# Supplementary Note: Sequence Determinants of a Nanobody Interface on RuvA

The target is the Holliday junction branch migration complex subunit RuvA from Candidatus Magasanikbacteria.

Target sequence, numbered sequentially: MIAFLSGIIKEKEKQALTVIVGGIGYKIFVSNKLLEESKVGQAIEVYTHLQIREDAWELYGFSSRIDLDFFKLLLSVNGVGPKSALHIFNIGTTEEISRAIAEGDIAFLTKISGIGRKTAERMILDLKNKVGVLSGGGSMPARGAAADVVDALVQMGYSLADARSAVQKVGAQKDAGVLLKKTLAVLKT

Starting nanobody, numbered the same way: QVQLVESGGGLVQAGGSLRLSCAASGFTISTSYMGWYRQAPGKEREFVAAIDPSGSDTYYADSVKGRFTISRDNAKNTVYLQMNSLKPEDTAVYYCAVIERRRGGAVLTPAYWGQGTQVTVSS

Computed backbone of the complex, before any changes:
């Protein structure tokens, strides 16, 4: 098991980095986001998953342990392979994707190459009760709670864009009432 | 507190050599990536060389590859830059840096800098 690598980027490919560690080049599949922020010659530290196939050993690399654990959770869904699970990180953060799963947002999940409607439905069914545990050890405020606050702000006369931006700035709160109060404070400044 | 002190700069004729030293204090460099950077007047600071914690892997900017050598002596808590075949274009202030992983990211970036040492190459 290779769980973590620290080294210097020797080469970039379409979906992978070659990272030199003690004279050994490891090819590590990474998200487009991590690939774009990486340059040859930079030092890098990644959490890794080793995928063993009949004809290959493949490493998948992530910037945090939380992202790696979420990747492994995605792999537990029938119809989600490691390349598809990695591509999920191209459409959003772990938090955003977890929120889409919890809210049943099929349209968001089907943006992923290789993820069809049936697979997205399976992701939601299998994972919706598990994603809060990964994202913070308690229930996340569901997108429904944030959406409820956004709706309330729009009814009060704020633009949809301002309401969404303010809710995003405040972040997760224990309930919608606390979220609304703090979001109003941000908007009135 | 981390301090990095560069030394060994000066005036040298084109084709000459200099050896820069970077002594670290308040911090043990043996577990850190280290780098050299330079800044010419009116230009942005640019990467020169990097070295991994053990000293086994080194990386160079194309403009200095084959002429400069980064090395480290972890027992002395010091990083070196041997500069050979110096050109007027190498004239800059040279900075030593500790390269660290930033919270939430995978790529390591310079976190602590020395005050720099001037290298001037006359034609």
């Amino acid at each position: 098991m290779i769980a973590f690598l620290s080294g210097i980027i020797k080469e970039k490919e379409k979906q992978a980095l070659t990272v030199i560690v003690g004279g050994i080049g490891y090819k590590i599949f990474v998200s487009n986001k991590l690939l774009e922020e990486s340059k040859v010659g930079q030092a890098i530290e990644v959490y890794t998953h080793l995928q063993i196939r009949e004809d290959a050993w493949e490493l998948y690399g992530f910037s945090s342990r939380i992202d790696l654990d979420f990747f492994k959770l995605l792999l537990s869904v029938n119809g989600v392979g490691p390349k598809s699970a990695l591509h999920i990180f191209n459409i959003g953060t772990t938090e955003e994707i977890s929120r889409a799963i919890a809210e049943g947002d099929i349209a968001f999940l089907t943006k992923i190459s290789g993820i069809g409607r049936k697979t997205a439905e399976r992701m939601i069914l299998d994972l919706k009760n598990k994603v809060g545990v990964l994202s913070g050890g308690g229930s996340m405020p569901a997108r429904g709670a944030a959406a409820d606050v956004v709706d309330a702000l729009v009814q009060m006369g704020y633009s949809l864009a301002d309401a969404r931006s303010a809710v995003q700035k405040v972040g997760a709160q224990k309930d919608a009432g606390v979220l609304l109060k703090k979001t109003l404070a941000v908007l009135k400044t | 507190q981390v301090q990095l002190v560069e030394s060994g700069g000066g005036l040298v004729q084109a084709g000459g050599s200099l050896r820069l030293s970077c002594a670290a204090s308040g911090f043990t460099i043996s577990t850190s990536y280290m780098g050299w950077y330079r800044q010419a007047p009116g230009k942005e600071r640019e990467f020169v060389a990097a070295i991994d914690p053990s000293g086994s892997d080194t990386y160079y900017a194309d403009s200095v590859k084959g002429r400069f050598t980064i090395s480290r002596d972890n027992a002395k808590n010091t990083v070196y830059l041997q500069m050979n075949s110096l050109k007027p274009e190498d004239t800059a202030v040279y900075y030593c840096a500790v390269i660290e992983r930033r919270r939430g990211g995978a790529v390591l970036t310079p976190a602590y800098w020395g005050q720099g040492t001037q290298v001037t190459v006359s034609s």

All structures and binding outcomes below are computed from models of the nanobody–target complex; none is measured.

## CDR3 along target residues 43 to 45

The first variant carries L108Y, in CDR3. Its predicted outcome is a strongly destabilized complex with the target. In the working design, Leu108 shares a backbone-to-backbone hydrogen bond with the target's Ala43 and packs against the target's Ala43, Ile44 and Glu45. With Tyr108, the model settles on no reliable placement, so no new contacts can be read. A plausible inference is that the larger, more polar ring is poorly accommodated where leucine sits. Leu108 stays.

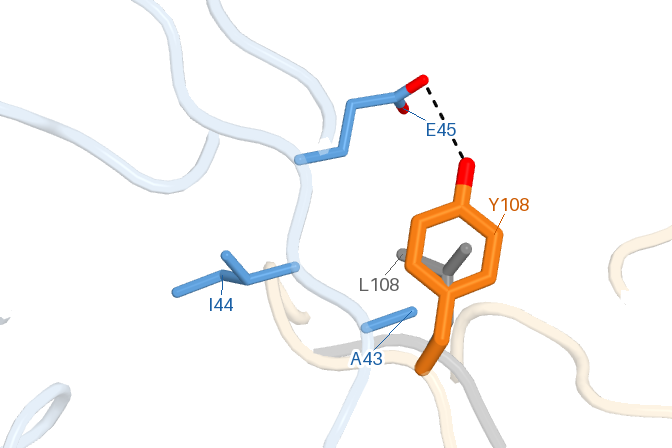
Close-up of L108Y, with the old side chain gray, the new one orange, and the target's Ala43, Ile44 and Glu45 blue. Throughout, dashed lines are the polar contacts of just the one model drawn; the description keeps to bonds found in a majority of the models.

What A106G produces, where the target is concerned, is much weaker predicted binding. Ala106, also in CDR3, pairs through its backbone with the target's Glu45, while its methyl group packs against the target's Leu34, Ile44 and Ser63. Glycine has no side chain to fill that space, and the variant yields no dependable pose. Lost apolar packing is the likely reason, though only by inference. The working design keeps Ala106.

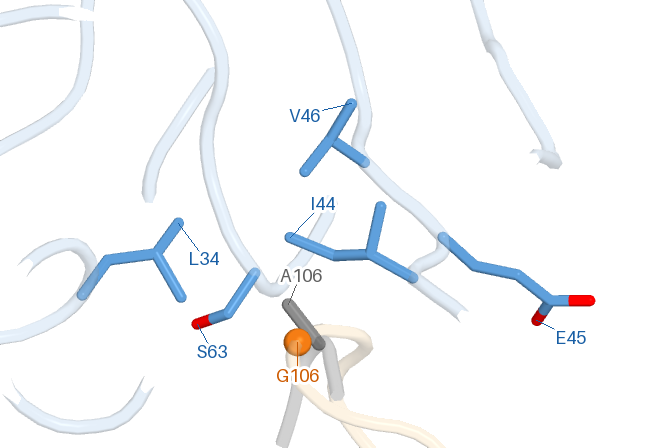
Close-up of A106G, the variant laid onto the earlier design's pose, with the target's Leu34, Ile44, Glu45, Val46 and Ser63.

## CDR2 and CDR1 around the target's Ile8

The next variant joins D52V in CDR2 to I99M in CDR3. The pair is predicted to leave binding to the target about the same. Asp52 has no lasting contact with the target, and Ile99 only grazes the target's Ala43. After the change, Val52 packs against the target's Ile8, while Met99 makes no stable contact. Elsewhere, the binder's Tyr59 gains packing on the target's Gly41, and the backbone of Gly104 gains a hydrogen bond to the target's Ser63. These additions bring no predicted gain, and the contacts do not show why. Neither substitution is carried forward.

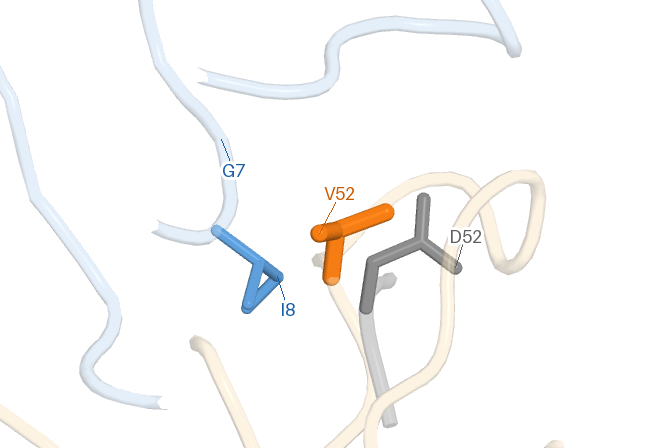
Close-up of D52V, with the target's Gly7 and Ile8.

Next to the working design, the Y33T variant is predicted to bind the target far worse. Tyr33, in CDR1, does two jobs: its side chain hydrogen-bonds to the target's Ser6 and to the backbone of Ser6 and Gly7, and it packs against the target's Gly7, Ile8 and Ala43. Threonine keeps a hydroxyl but loses the aromatic ring, and the model finds no trustworthy pose. The inference is that the small side chain cannot replace the ring's reach and surface. Tyr33 remains.

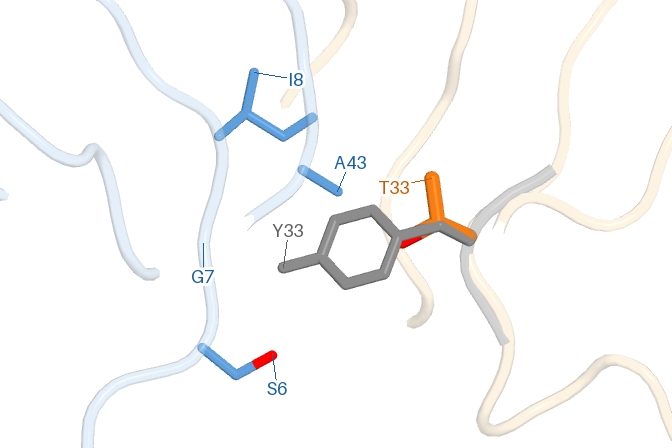
Close-up of Y33T, the variant laid onto the earlier design's pose, with the target's Ser6, Gly7, Ile8 and Ala43.

## The middle of CDR3 over target residues 38 to 44

The following variant combines S56D in CDR2 with V107F in CDR3. With the working design as the baseline, the pair is predicted to lower affinity for the target by a large margin. Ser56 has no firm contact with the target, whereas Val107 packs against the target's Ser38, Gln42 and Ile44. Neither Asp56 nor Phe107 can be placed with confidence. Phenylalanine is much bulkier than valine and may not fit, but the two substitutions came together, so the loss cannot be assigned to either. Both are dropped.

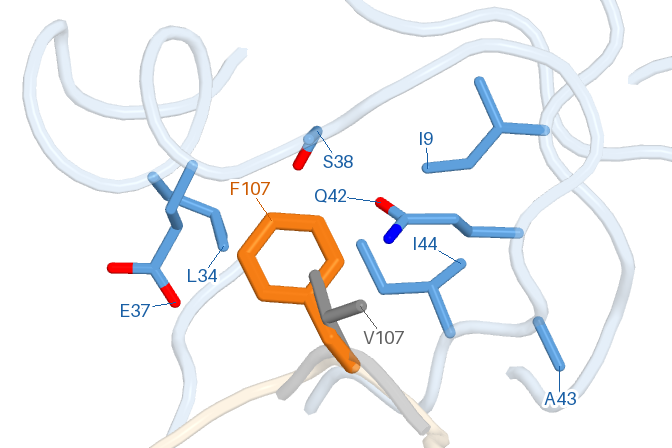
Close-up of V107F, the variant laid onto the earlier design's pose, with the target's Ile9, Leu34, Glu37, Ser38, Gln42, Ala43 and Ile44.

Following V107T, a single substitution, this binder is expected to bind the target much less tightly. Threonine is close to valine in size but exchanges a methyl group for a hydroxyl. Val107's packing against the target's Ser38, Gln42 and Ile44 has no readable counterpart, because the variant gives no reliable pose. Since size barely changes, the added polarity is the likelier cause. The working design retains Val107.

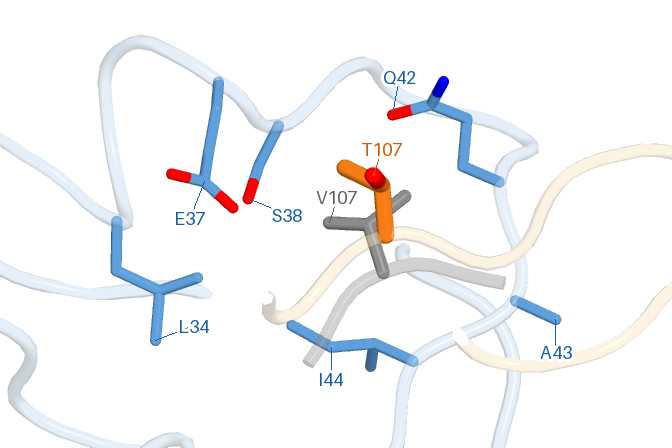
Close-up of V107T, the variant laid onto the earlier design's pose, with the target's Leu34, Glu37, Ser38, Gln42, Ala43 and Ile44.

## CDR2 residue 59 and the CDR3 stretch from 103 to 106

The next variant pairs Y59V in CDR2 with A106G in CDR3. Its predicted outcome is a more stable complex with the target. Tyr59 packs on the target's Ile8 and Ile20; Val59 packs on Ile8 and Lys10 instead. Gly106 gives up alanine's side-chain packing but keeps the backbone pairing with the target's Glu45. Nearby, the binder's Phe47 now packs on the target's Val40, and Ala50 on Ile8 and Gly41. In exchange, Arg101 loses its hydrogen bond to the backbone of Ser63, and Leu108 its packing on Ile44. A slimmer residue 59 may let the framework side of the binder sit closer. A106G alone was predicted to be harmful, so the gain depends on Y59V or on the combination; Y59V has not been tried alone. Both substitutions enter the working design.

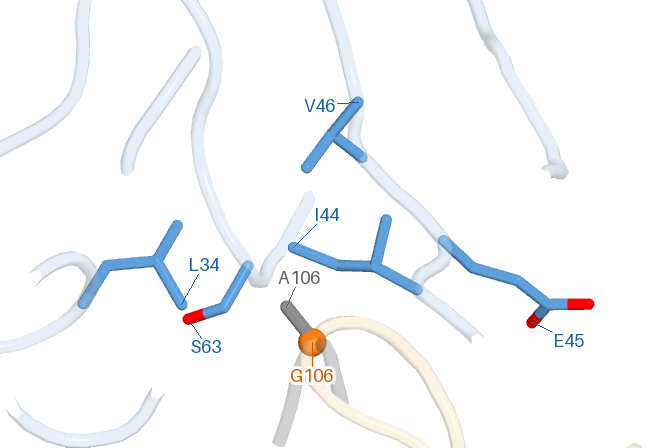
Close-up of A106G, with the target's Leu34, Ile44, Glu45, Val46 and Ser63.

What R103N produces, where the target is concerned, is essentially unaltered predicted binding. Arg103, in CDR3, makes no stable contact with the target, and neither does Asn103. Exchanging a long, charged side chain for a short, neutral one therefore removes nothing visible from the interface, which fits the flat result. Arg103 is kept.

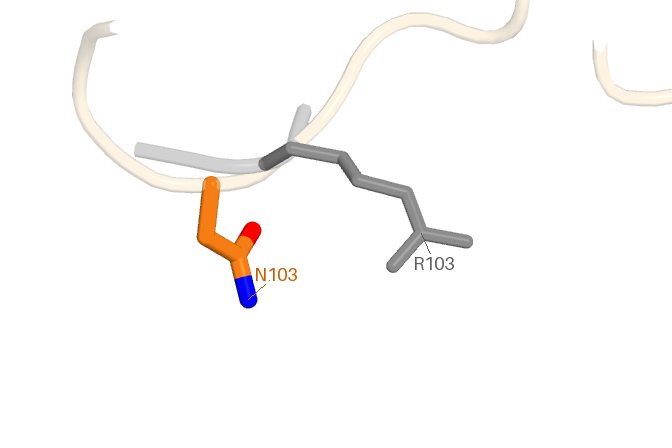
Close-up of R103N, with no target residue near enough to be drawn.

Consider next G105A/G106A, two neighboring substitutions in CDR3. Together they are predicted to hurt binding to the target. Gly105 lies only at the fringe of the target's Glu45 and Ser63, and Ala105 does little more. Ala106 regains packing on the target's Leu34, Ile44 and Ser63 and keeps the backbone pairing with Glu45. Arg101 and Leu108 also recover packing, on Glu45 and Ile44 respectively, but Phe47 loses its contact with Val40 and Ala50 its contact with Gly41. One inference is that the added methyl groups disturb the closer fit on the framework side. The two effects are not separated, and both glycines stay.

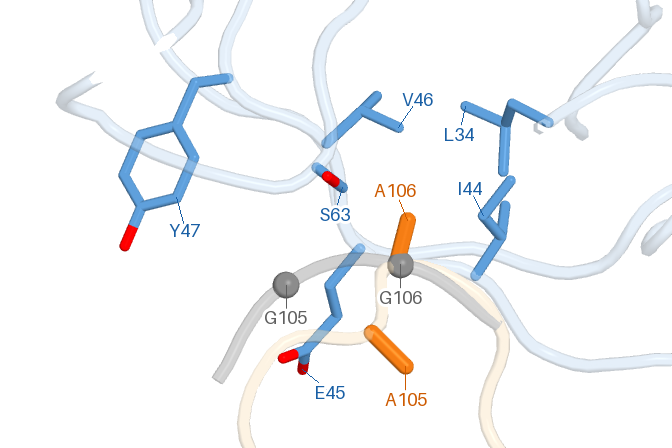
Close-up of G106A and G105A, with the target's Leu34, Ile44, Glu45, Val46, Tyr47 and Ser63.

## CDR3 residue 108 beside the target's Glu45

L108Y now returns, this time alongside Val59 and Gly106. Next to the working design, this variant is predicted to bind the target better. Tyr108 preserves what Leu108 offers, the backbone pairing with the target's Ala43 and the packing on Ala43 and Glu45, and adds a hydrogen bond to Glu45. The cost is in CDR1, where Tyr33 loses its hydrogen bonds to the backbone of the target's Ser6 and Gly7. The likely benefit is a polar partner for an acidic residue. The same substitution was predicted to fail in the starting design, so its value depends on its surroundings. Tyr108 is carried forward.

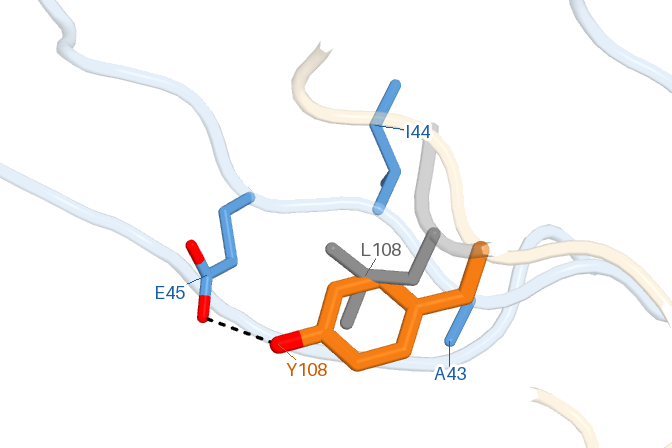
Close-up of L108Y in the design with Val59 and Gly106, with the target's Ala43, Ile44 and Glu45.

## CDR2 residue 59 over the target's Ile8 and Lys10

With the working design as the baseline, V59I is predicted to lower affinity for the target greatly. Val59 packs on the target's Ile8 and Lys10. Isoleucine is equally apolar and only slightly larger, yet the model no longer commits to a pose. The contacts do not explain so large a loss. Space may be tight in this arrangement, but the starting design held a larger tyrosine here, so size alone is not the rule. Val59 stays.

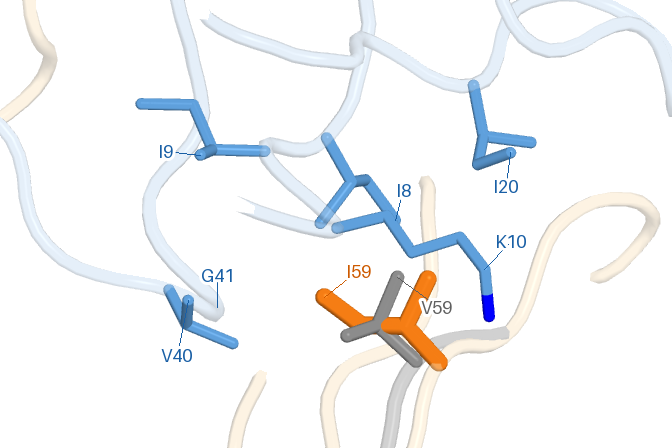
Close-up of V59I, with the target's Ile8, Ile9, Lys10, Ile20, Val40 and Gly41.

The next variant carries V59M in CDR2 and G106R in CDR3. Following this pair, the binder is expected to bind the target far less tightly. Val59's packing and Gly106's backbone pairing with the target's Glu45 both lack a dependable equivalent in the new model. Arginine is a long, charged replacement for glycine near the target's apolar Leu34 and Ile44, which may be unfavorable. Methionine could contribute as well, and the variant cannot separate them. Neither is kept.

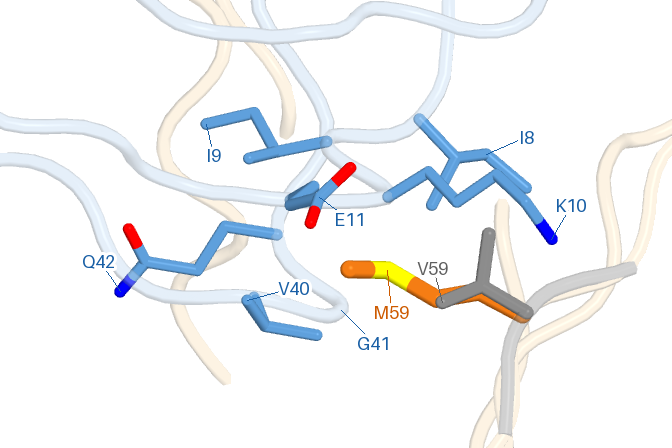
Close-up of V59M, the variant laid onto the earlier design's pose, with the target's Ile8, Ile9, Lys10, Glu11, Val40, Gly41 and Gln42.

## CDR3 and CDR1 around the target's Ala43

V107T is now tried in the updated design. Its predicted outcome is a destabilized complex with the target. Val107 packs on the target's Gln42 and Ile44, while Thr107 holds no lasting contact. As before, the swap changes polarity far more than size, which suggests that this position favors a fully apolar side chain. Val107 remains.

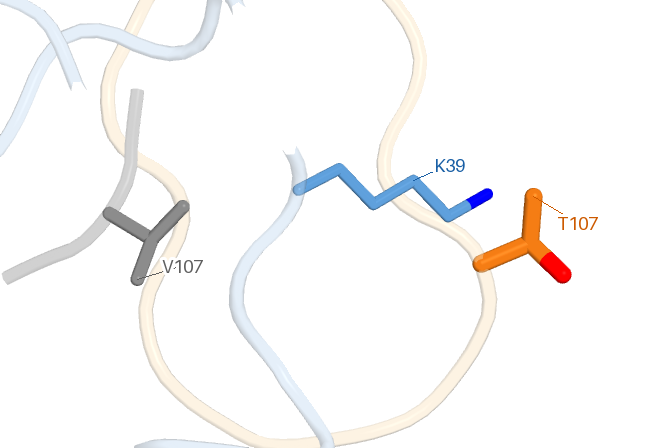
Close-up of V107T, the old binder laid onto the new pose, with the target's Lys39.

The next variant joins Y33S in CDR1 to Y108M in CDR3. What the pair produces, where the target is concerned, is much weaker predicted binding. Tyr33 packs on the target's Gly7, Ile8 and Ala43; Ser33 merely grazes Ile8. Met108 keeps the backbone pairing with Ala43 and the packing on Ala43 and Glu45 but loses the hydrogen bond to Glu45. Ile99 gains packing on Ala43. The loss of aromatic surface at residue 33 probably matters, in line with Y33T, but the shares of the two substitutions remain unknown. Both tyrosines stay.

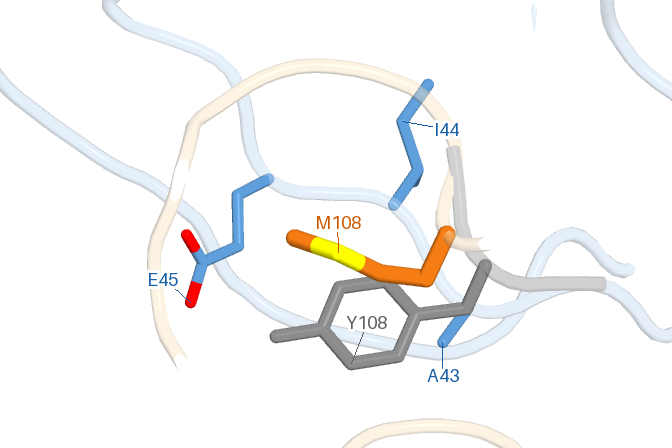
Close-up of Y108M, with the target's Ala43, Ile44 and Glu45.

Consider now I99Q, in CDR3. It is predicted to help binding to the target. Ile99 only skims the target's Gly41 and Ala43. The side chain of Gln99 hydrogen-bonds to the backbone of both residues and packs on Gln42. Elsewhere, Arg102 gains a salt bridge with the target's Glu37, and the backbone of Tyr108 a hydrogen bond to Gln42. A polar side chain beside exposed backbone groups is a reasonable explanation. Gln99 joins the working design.

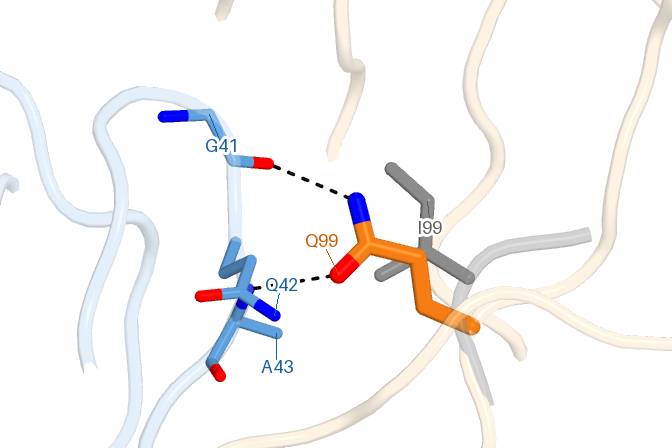
Close-up of I99Q, with the target's Gly41, Gln42 and Ala43.

## The resulting complex

The overall best is this I99Q variant, which differs from the starting nanobody by Y59V, I99Q, A106G and L108Y and is predicted to bind far better.

Best design: QVQLVESGGGLVQAGGSLRLSCAASGFTISTSYMGWYRQAPGKEREFVAAIDPSGSDTVYADSVKGRFTISRDNAKNTVYLQMNSLKPEDTAVYYCAVQERRRGGGVYTPAYWGQGTQVTVSS

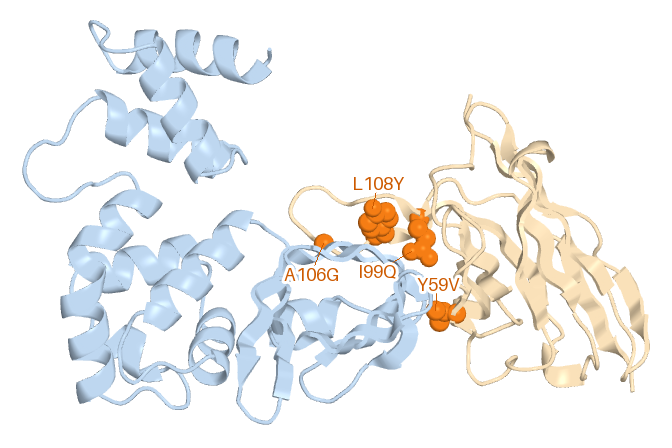
The whole complex, target pale blue and binder pale orange, with the side chains that differ from the starting design shown as orange spheres.

## What this target wants from a binder

The predictions favor a CDR3 that runs along target residues 41 to 45. Position 107 calls for a compact, apolar side chain: threonine is predicted to fail in two contexts, and phenylalanine fares badly alongside S56D. Position 108 favors tyrosine, which can reach Glu45, but only once Val59 and Gly106 are present. Position 99 favors glutamine, which can engage the target's backbone; methionine there, tested with D52V, brings no change.

Position 33 should remain a tyrosine, since threonine is predicted to be very harmful and serine appears in a losing pair. At position 59, valine suits the improved design, while isoleucine, and methionine in combination, do not. Glycine at 106 is favored only in company with Val59, and returning to alanine, together with G105A, is predicted to cost binding. Position 103 appears free to vary.

The target's acidic residues, Glu37 and Glu45, are met by Arg102 and Arg101. Asp57 hydrogen-bonds to the backbone of Gly22 and Gly23. None of these three binder residues has been substituted, so their importance is inferred from contacts alone. The broader caution is to avoid polarity at 107 and loss of the ring at 33, and to retest substitutions when their neighbors change.